# A nanobody against a streptococcal sodium/phosphate cotransporter

The binder covers a patch of helices and an adjoining tail on a sodium/phosphate cotransporter from Streptococcus, whose sequence here may represent a single domain. The helices mix charged, polar and nonpolar side chains, while the tail is rich in phenylalanine.

Target sequence: MTKYLIDLSSEQLNQHESEILSSILDSSRDLERIGDHSISLVHLMEHNISKDITFSPVAVQEIDQLYHETHRMILDSLKVVIDNDLPLANELVDRHKDIAHLERRIRKNYIKRMNNGECTPLAGVNFIDLITPCTRITDHALNLVEKYLKIKFNHTFNTFEPFCF

Starting nanobody: EVQLVESGGGTVQPGGSLRLSCEVSGTISSDHLLGWDRQAPGKQRELVATIASDGLTKYADSVKGRFAISRDKDKNTVYLEMNNLKPEDTAVYYCDVGRKLRSGLLLIFSWGQGTQVTVSS

Backbone model:
């Protein structure tokens, strides 16, 4: 495939095909990073179990809520790509912001609990490590959607605003 | 969700004028853009004009100075005033709502059924 593209060589063709190839590679990178962060979360969970680190019912509920929203974001980002669902893509822009806000609120609440002596600093560090990758995962999920849309609608040249339908 | 209904299309002579209206129902957030796009027979759909929530307007070069987009927030209605119409303006005109992504791409995620504008002698 790569050699065939090189053999077709023209500046117009190479520019267009180079942009498409770059977008495909960037999308693969986002999928890989989602996987890497997910594996890291599994390893952190295994570590907490092996060390008998437990969290309060409130902290467990916060983790469950954030992970549920993160999981939905991943699945729906794939659904946008599979189904070309532009209304869903628009919803994911808002959901991305909401998940970031939720993570910040969970973090603030946990810091308050630590300051009130309601948990140890060691448990707090482990709790923060469990929630931090979620916003990076949702960032990559939204990147996947935006790069898909860029590939699909890369032909919208010479307009005052690049757009997709 | 958001629904858009266009009206005001018709047939006019070259040099004539039309005013398109778009009734918008549903909630529009402050980072949404309203606009108009058009599709002529056998041509790709093209963006004509946008209006942001702060009132900032943008136009395609082919219509700049001839078309004016405006919004009446009280009526939740978007207008496209088209003046000095040319045969090249013949198309189905769609009212749309979009959102600018982090990449700068305008994602148009909803539009109406369209209204026909025909400019012929």
């Amino acid at each position: 495939m790569t050699k065939y593209l090189i053999d077709l060589s023209s500046e117009q063709l190479n520019q267009h095909e180079s942009e498409i190839l770059s977008s495909i590679l960037d999308s693969s990178r986002d999928l890989e990073r989602i996987g890497d962060h997910s594996i890291s979360l599994v390893h952190l969970m295994e570590h907490n179990i092996s060390k008998d680190i437990t969290f309060s019912p409130v902290a467990v509920q916060e983790i469950d809520q954030l992970y549920h929203e993160t999981h939905r974001m991943i699945l729906d980002s794939l659904k946008v790509v599979i189904d070309n669902d532009l209304p869903l893509a628009n919803e994911l822009v808002d959901r991305h912001k909401d998940i970031a806000h939720l993570e910040r609120r969970i973090r603030k609440n946990y810091i308050k609990r630590m300051n009130n002596g309601e948990c140890t600093p060691l448990a707090g560090v482990n709790f923060i490590d469990l929630i931090t990758p979620c916003t990076r995962i949702t960032d990559h999920a939204l990147n996947l959607v935006e790069k898909y849309l860029k590939i699909k609608f890369n032909h919208t040249f010479n307009t005052f605003e690049p757009f997709c339908f | 969700e958001v629904q858009l209904v266009e009206s005001g299309g018709g047939t006019v002579q070259p040099g004539g004028s039309l005013r398109l209206s778009c009734e918008v129902s549903g909630t529009i957030s402050s980072d949404h853009l309203l606009g108009w796009d058009r599709q002529a027979p056998g041509k790709q759909r093209e963006l004509v004009a946008t209006i942001a929530s702060d009132g900032l307007t943008k136009y395609a070069d082919s219509v700049k100075g001839r078309f004016a987009i405006s919004r009446d927030k009280d009526k939740n209605t978007v207008y496209l005033e088209m003046n000095n119409l040319k045969p090249e303006d013949t198309a189905v005109y769609y009212c749309d709502v979009g959102r600018k992504l982090r990449s700068g791409l305008l994602l148009i995620f909803s539009w109406g059924q369209g209204t026909q504008v025909t400019v012929s002698s």

Numbering runs sequentially along each chain, without an antibody scheme. All structures and effects come from computation, and none has been measured. Substitutions are always in the binder, and each variant is built on, and compared with, the best design so far.

## CDR3 and its supporting loops

What do R99H and R102H do together? In the binder's CDR3, R99 hydrogen-bonds to target N90, rests on V93 and pairs with D94. Binder R102 lies against target L142, hydrogen-bonds to N143 and pairs with E146.

Prediction: The complex is strongly destabilized, and no reliable binding mode emerges. Histidine is shorter and mostly uncharged, so it probably cannot replace arginine at one or both acidic sites. The starting design stays.

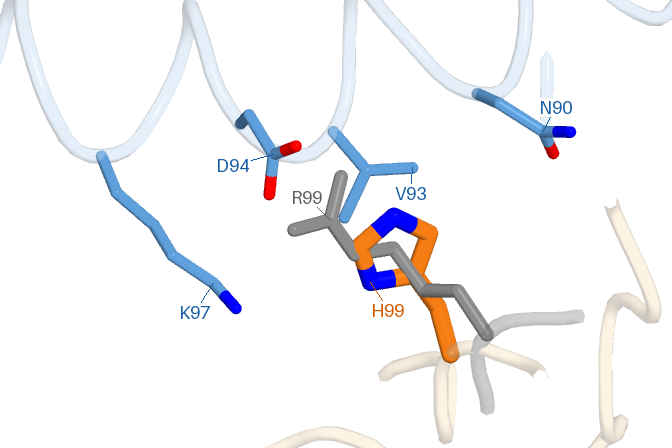
R99H beside target N90, V93, D94 and K97, with the old side chain gray, the new one orange and target residues blue. The close-ups each come from a single predicted structure, whose polar contacts are dashed; some don't hold up in repeat predictions, and the text doesn't count them.

How does the binder respond to S29R and K100M? Its CDR1 residue S29 has no lasting contact, while K100 in CDR3 forms a salt bridge with target E161.

Prediction: Binding is essentially unchanged, and neither substitution is kept. R29 pairs with target D94, though near the like-charged K97, and M100 finds no partner. The new bridge may be offset by losses, including binder D31's bridge to K97 and backbone hydrogen bonds to target E146.

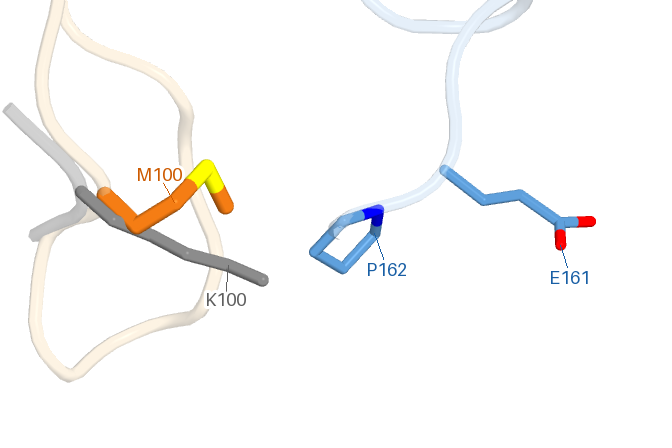
K100M with target E161 and P162.

What follows from K58Y and L101K? Binder K58, in CDR2, lies on target F160 and pairs with E161, while L101 in CDR3 leans on target E146.

Prediction: The effect is strongly negative, leaving no dependable pose, and the pair is dropped. Losing K58's charge or adding one at 101 could be responsible.

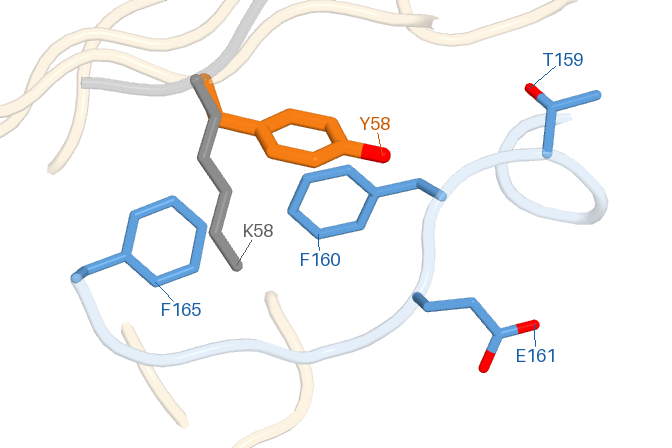
K58Y with target T159, F160, E161 and F165.

Now take R102F with L106D: what happens? Binder R102 engages target L142, N143 and E146. Binder L106 touches target E161 and F163, and its backbone hydrogen-bonds with P162 and C164.

Prediction: This variant binds far more weakly, with no trustworthy pose, and is discarded. Phenylalanine cannot form arginine's salt bridge, and aspartate brings negative charge near E161, so either might be at fault.

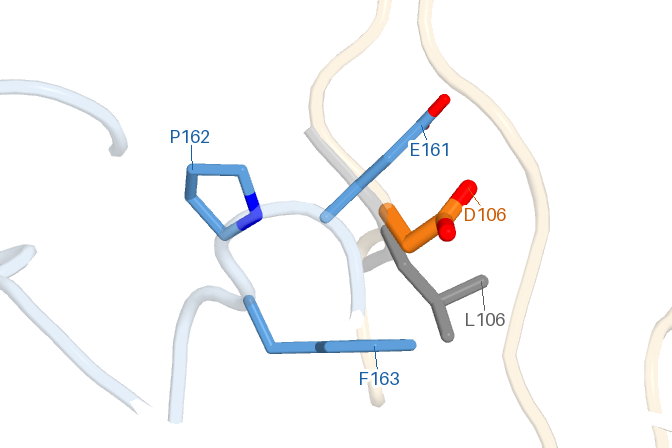
L106D with target E161, P162 and F163.

What if L106D is paired with Y59F? Binder L106 lies along the target's tail, and Y59 in CDR2 only grazes F160.

Prediction: Stability is about the same, so the starting design remains. Neither new residue holds a contact, and binder K100 loses target E161 while S103 gains a hydrogen bond to E146. Since D106 is tolerated here, R102F is the likelier cause of the previous result.

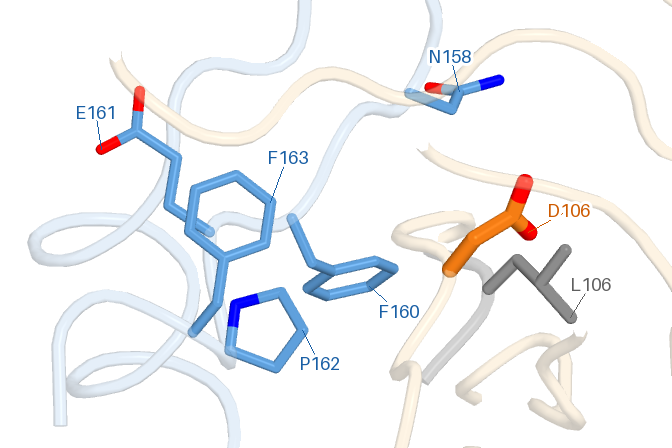
L106D with target N158, F160, E161, P162 and F163.

How do L101G and F109I fare? Binder L101 rests against target E146, and F109, late in CDR3, against N90.

Prediction: The pair is highly unfavorable, yields no credible pose and is set aside. Both substitutions shrink nonpolar side chains, and glycine may also loosen the loop, but their effects cannot be separated.

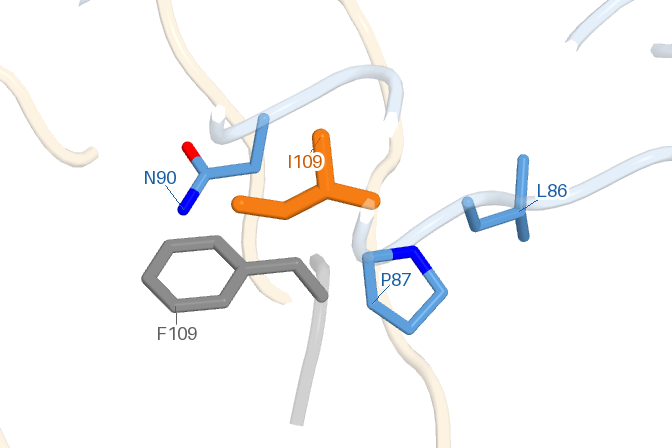
F109I with target L86, P87 and N90.

## Between the helices and the tail

What comes of L105F and L106F? Binder L105 nestles among target L149, P162, F163 and C164, and L106 runs along the tail beside it.

Prediction: The effect is neutral, and the pair is not retained. F105 meets target F153 instead, while F106 keeps F163 but loses the backbone hydrogen bonds. Binder R102 gains a bridge to target D139 as K58 loses its tail contacts, so gains and losses may cancel.

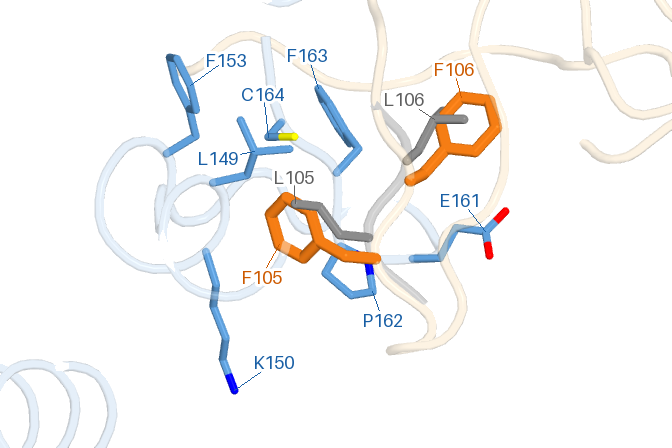
L105F and L106F with target L149, F153, P162, F163 and C164.

What is the effect of S29K with K100I? Binder S29 has no steady partner, and K100 pairs with target E161.

Prediction: The variant binds more tightly and becomes the best design so far. K29 lies against target D94 and forms a salt bridge, I100 merely brushes E161, and binder L105 gains target F153. The earlier R29 also reached D94 without a net benefit, so that bridge alone may not explain the gain. Here, binder D31 also keeps its bridge to target K97.

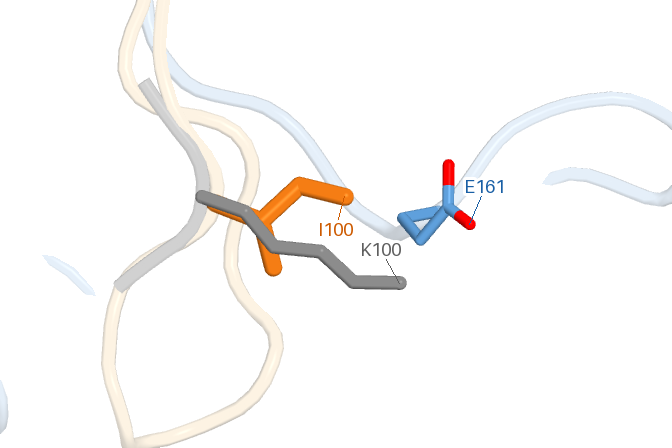
K100I with target E161.

What about D31W and L107I? Binder D31, in CDR1, pairs with target K97, while L107 in CDR3 fits against L86, A89, N90 and L149.

Prediction: The complex is destabilized, and both substitutions are rejected. W31 only skims target D94, and the bridges from binder positions 29 and 31 disappear. I107 touches just N90 and C164. Lost charge pairing and a poorer fit of the branched isoleucine could each contribute.

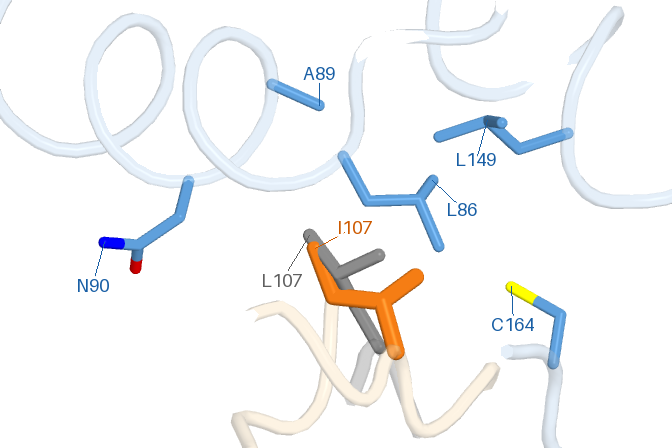
L107I with target L86, A89, N90, L149 and C164.

Where do R99Q and I100K lead? Binder R99 engages target N90, V93 and D94, whereas I100 hardly reaches E161.

Prediction: Binding is much weaker, with no reliable pose, and the pair is dropped. Lysine at 100 was compatible with the starting interface, which points to R99Q. Glutamine can hydrogen-bond but lacks the charge to pair with D94.

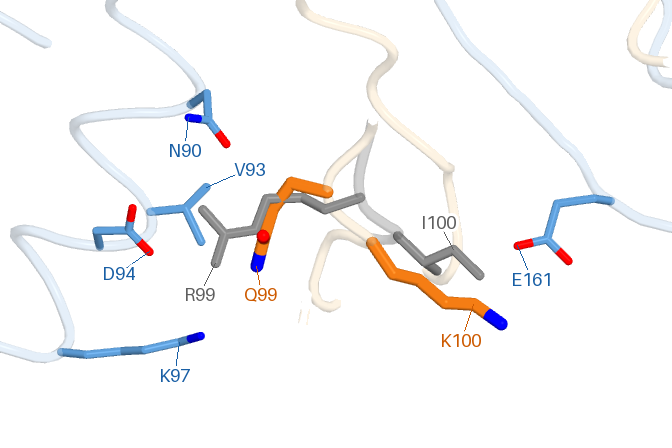
R99Q and I100K with target N90, V93, D94, K97 and E161.

How do H32Y and L105V affect the complex? Binder H32, in CDR1, just brushes target N90, while L105 contacts L149, F153, P162, F163 and C164.

Prediction: They stabilize it, and both are carried into a new best design so far. Y32 hydrogen-bonds to N90, and V105 sits on L149 and K150. The smaller valine may let the tail settle differently: binder L33 now meets target F157, D37 meets F163, and R45 forms a backbone hydrogen bond with F163. Neither substitution can be credited alone.

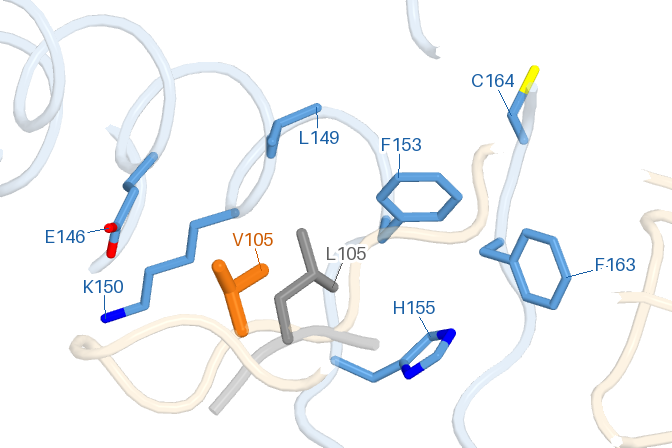
L105V with target L149, K150, F153, F163 and C164.

## Around the rim and across the helices

What do Y32H and L106Y change? Binder Y32 hydrogen-bonds to target N90, and L106 now only grazes F153 and F157.

Prediction: There is no appreciable difference, so Y32 and L106 stay. H32 gives up the hydrogen bond, while Y106 rests on F157 and binder L107 gains target F153. Either the added packing compensates or that bond matters little.

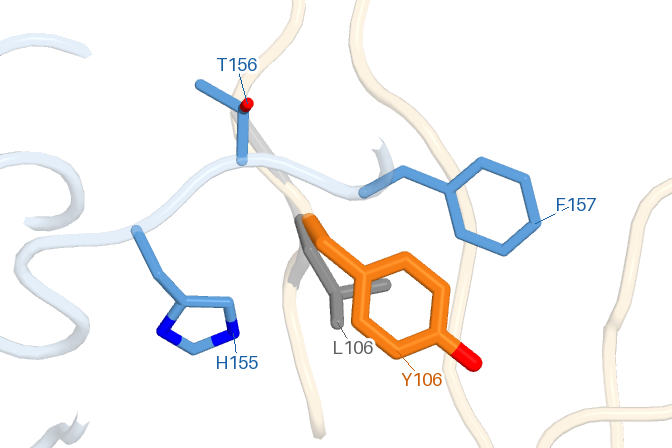
L106Y with target H155, T156 and F157.

What happens with S53N and L56S? Both binder positions lie in CDR2 and make no lasting contact with the target.

Prediction: Affinity is about unchanged, and neither is adopted. The new side chains also find no partner, which probably explains the indifference.

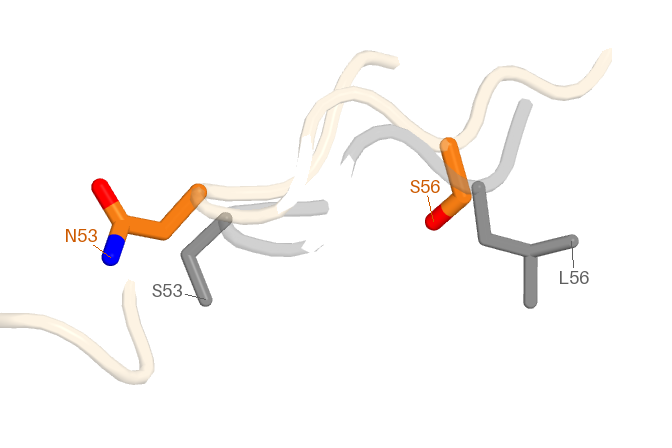
S53N and L56S, with no target residue near enough to draw.

How do R102V and S103E play out? Binder R102 now bridges target D139 and E146, alongside its contacts with L142 and N143. Binder S103 also hydrogen-bonds to E146.

Prediction: The effect is negative, and the pair is discarded. V102 scarcely reaches E146, and E103 scarcely reaches K150. Removing a positive charge and adding a negative one probably suits this acidic patch poorly.

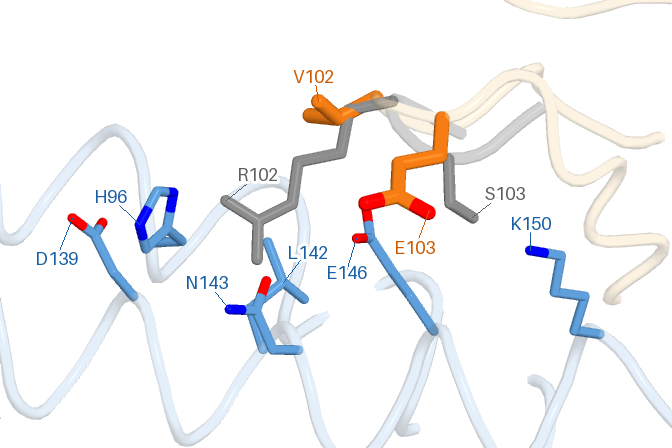
R102V and S103E with target D139, L142, N143, E146 and K150.

What results from Y32H with I100M? Binder Y32 hydrogen-bonds to target N90, and I100 now lies on F157.

Prediction: This combination is unfavorable and is not kept. H32 only grazes N90, M100 has no steady partner, and the binder shifts, losing the tail contacts of its L33, D37 and R45 backbone. Y32H was tolerated alongside L106Y, so I100M may be the larger cost, although Y106 could have masked a loss there.

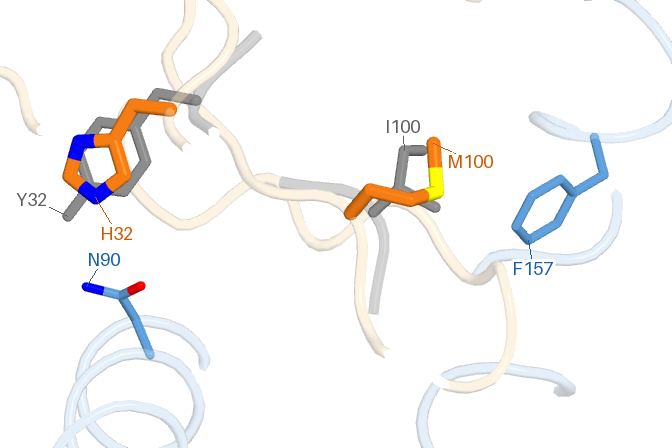
I100M and Y32H with target F157 and N90.

What is the result of L33Y and L101R? Binder L33, in CDR1, touches target F157, and L101 lies between V93 and E146.

Prediction: The variant binds much more weakly and is rejected. Y33 loses F157. R101 keeps its neighbors and pairs with E146, but sits near the positive target K97. The binder shifts, and its D37 and R45 leave target F163. Crowding by tyrosine or repulsion from K97 may outweigh the new salt bridge.

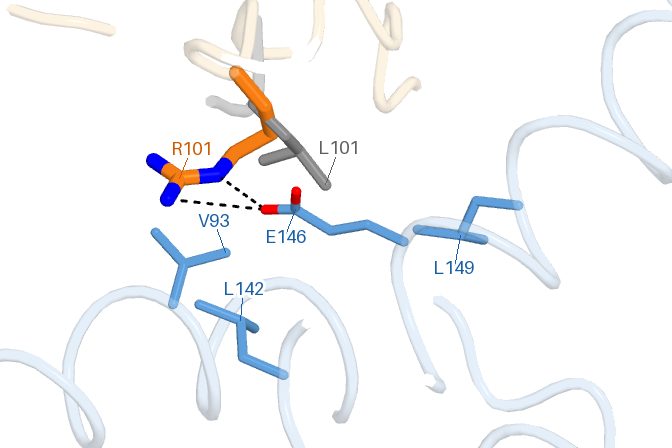
L101R with target V93, L142, E146 and L149.

## The whole interface

The best design overall carries S29K, H32Y, K100I and L105V. It is predicted to bind far more tightly than the starting nanobody, though its modelled interface is only moderately certain.

Final nanobody: EVQLVESGGGTVQPGGSLRLSCEVSGTIKSDYLLGWDRQAPGKQRELVATIASDGLTKYADSVKGRFAISRDKDKNTVYLEMNNLKPEDTAVYYCDVGRILRSGVLLIFSWGQGTQVTVSS

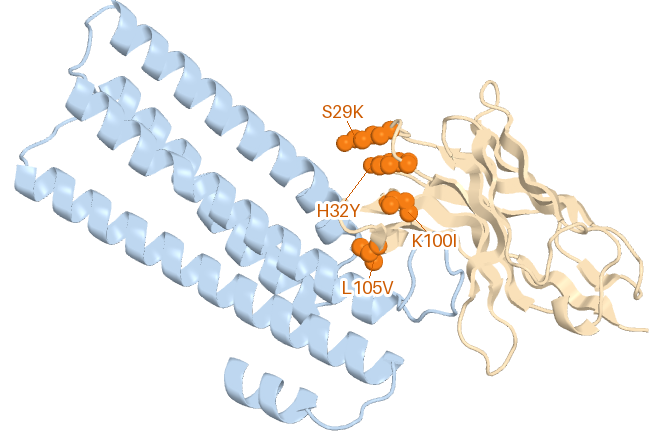
The final complex, with the target pale blue, the binder pale orange and side chains that differ from the start as orange spheres.

## What this target wants

The predictions favor arginine at binder positions 99 and 102, facing target D94 and the D139/E146 patch. Every variant replacing either does worse, although each includes a second substitution. Around them, the favored design has lysine at 29 for target D94, aspartate at 31 for K97, tyrosine at 32 for N90 and serine at 103 for E146.

The remaining surface appears to suit nonpolar side chains of moderate size: binder L33 and I100 on target F157, L101 on V93, V105 on L149, and L107 against L86 and A89. Binder R45, L47, K58, I108 and W111 help cover the tail's phenylalanines. Positions 53, 56, 59 and 106 seem more forgiving.

The predictions argue against removing either arginine, adding acid beside target E146, or replacing binder L101 with glycine or a positive residue. They also caution against large aromatics at 31 and 33. Because substitutions come in pairs, these single-position lessons remain inferences.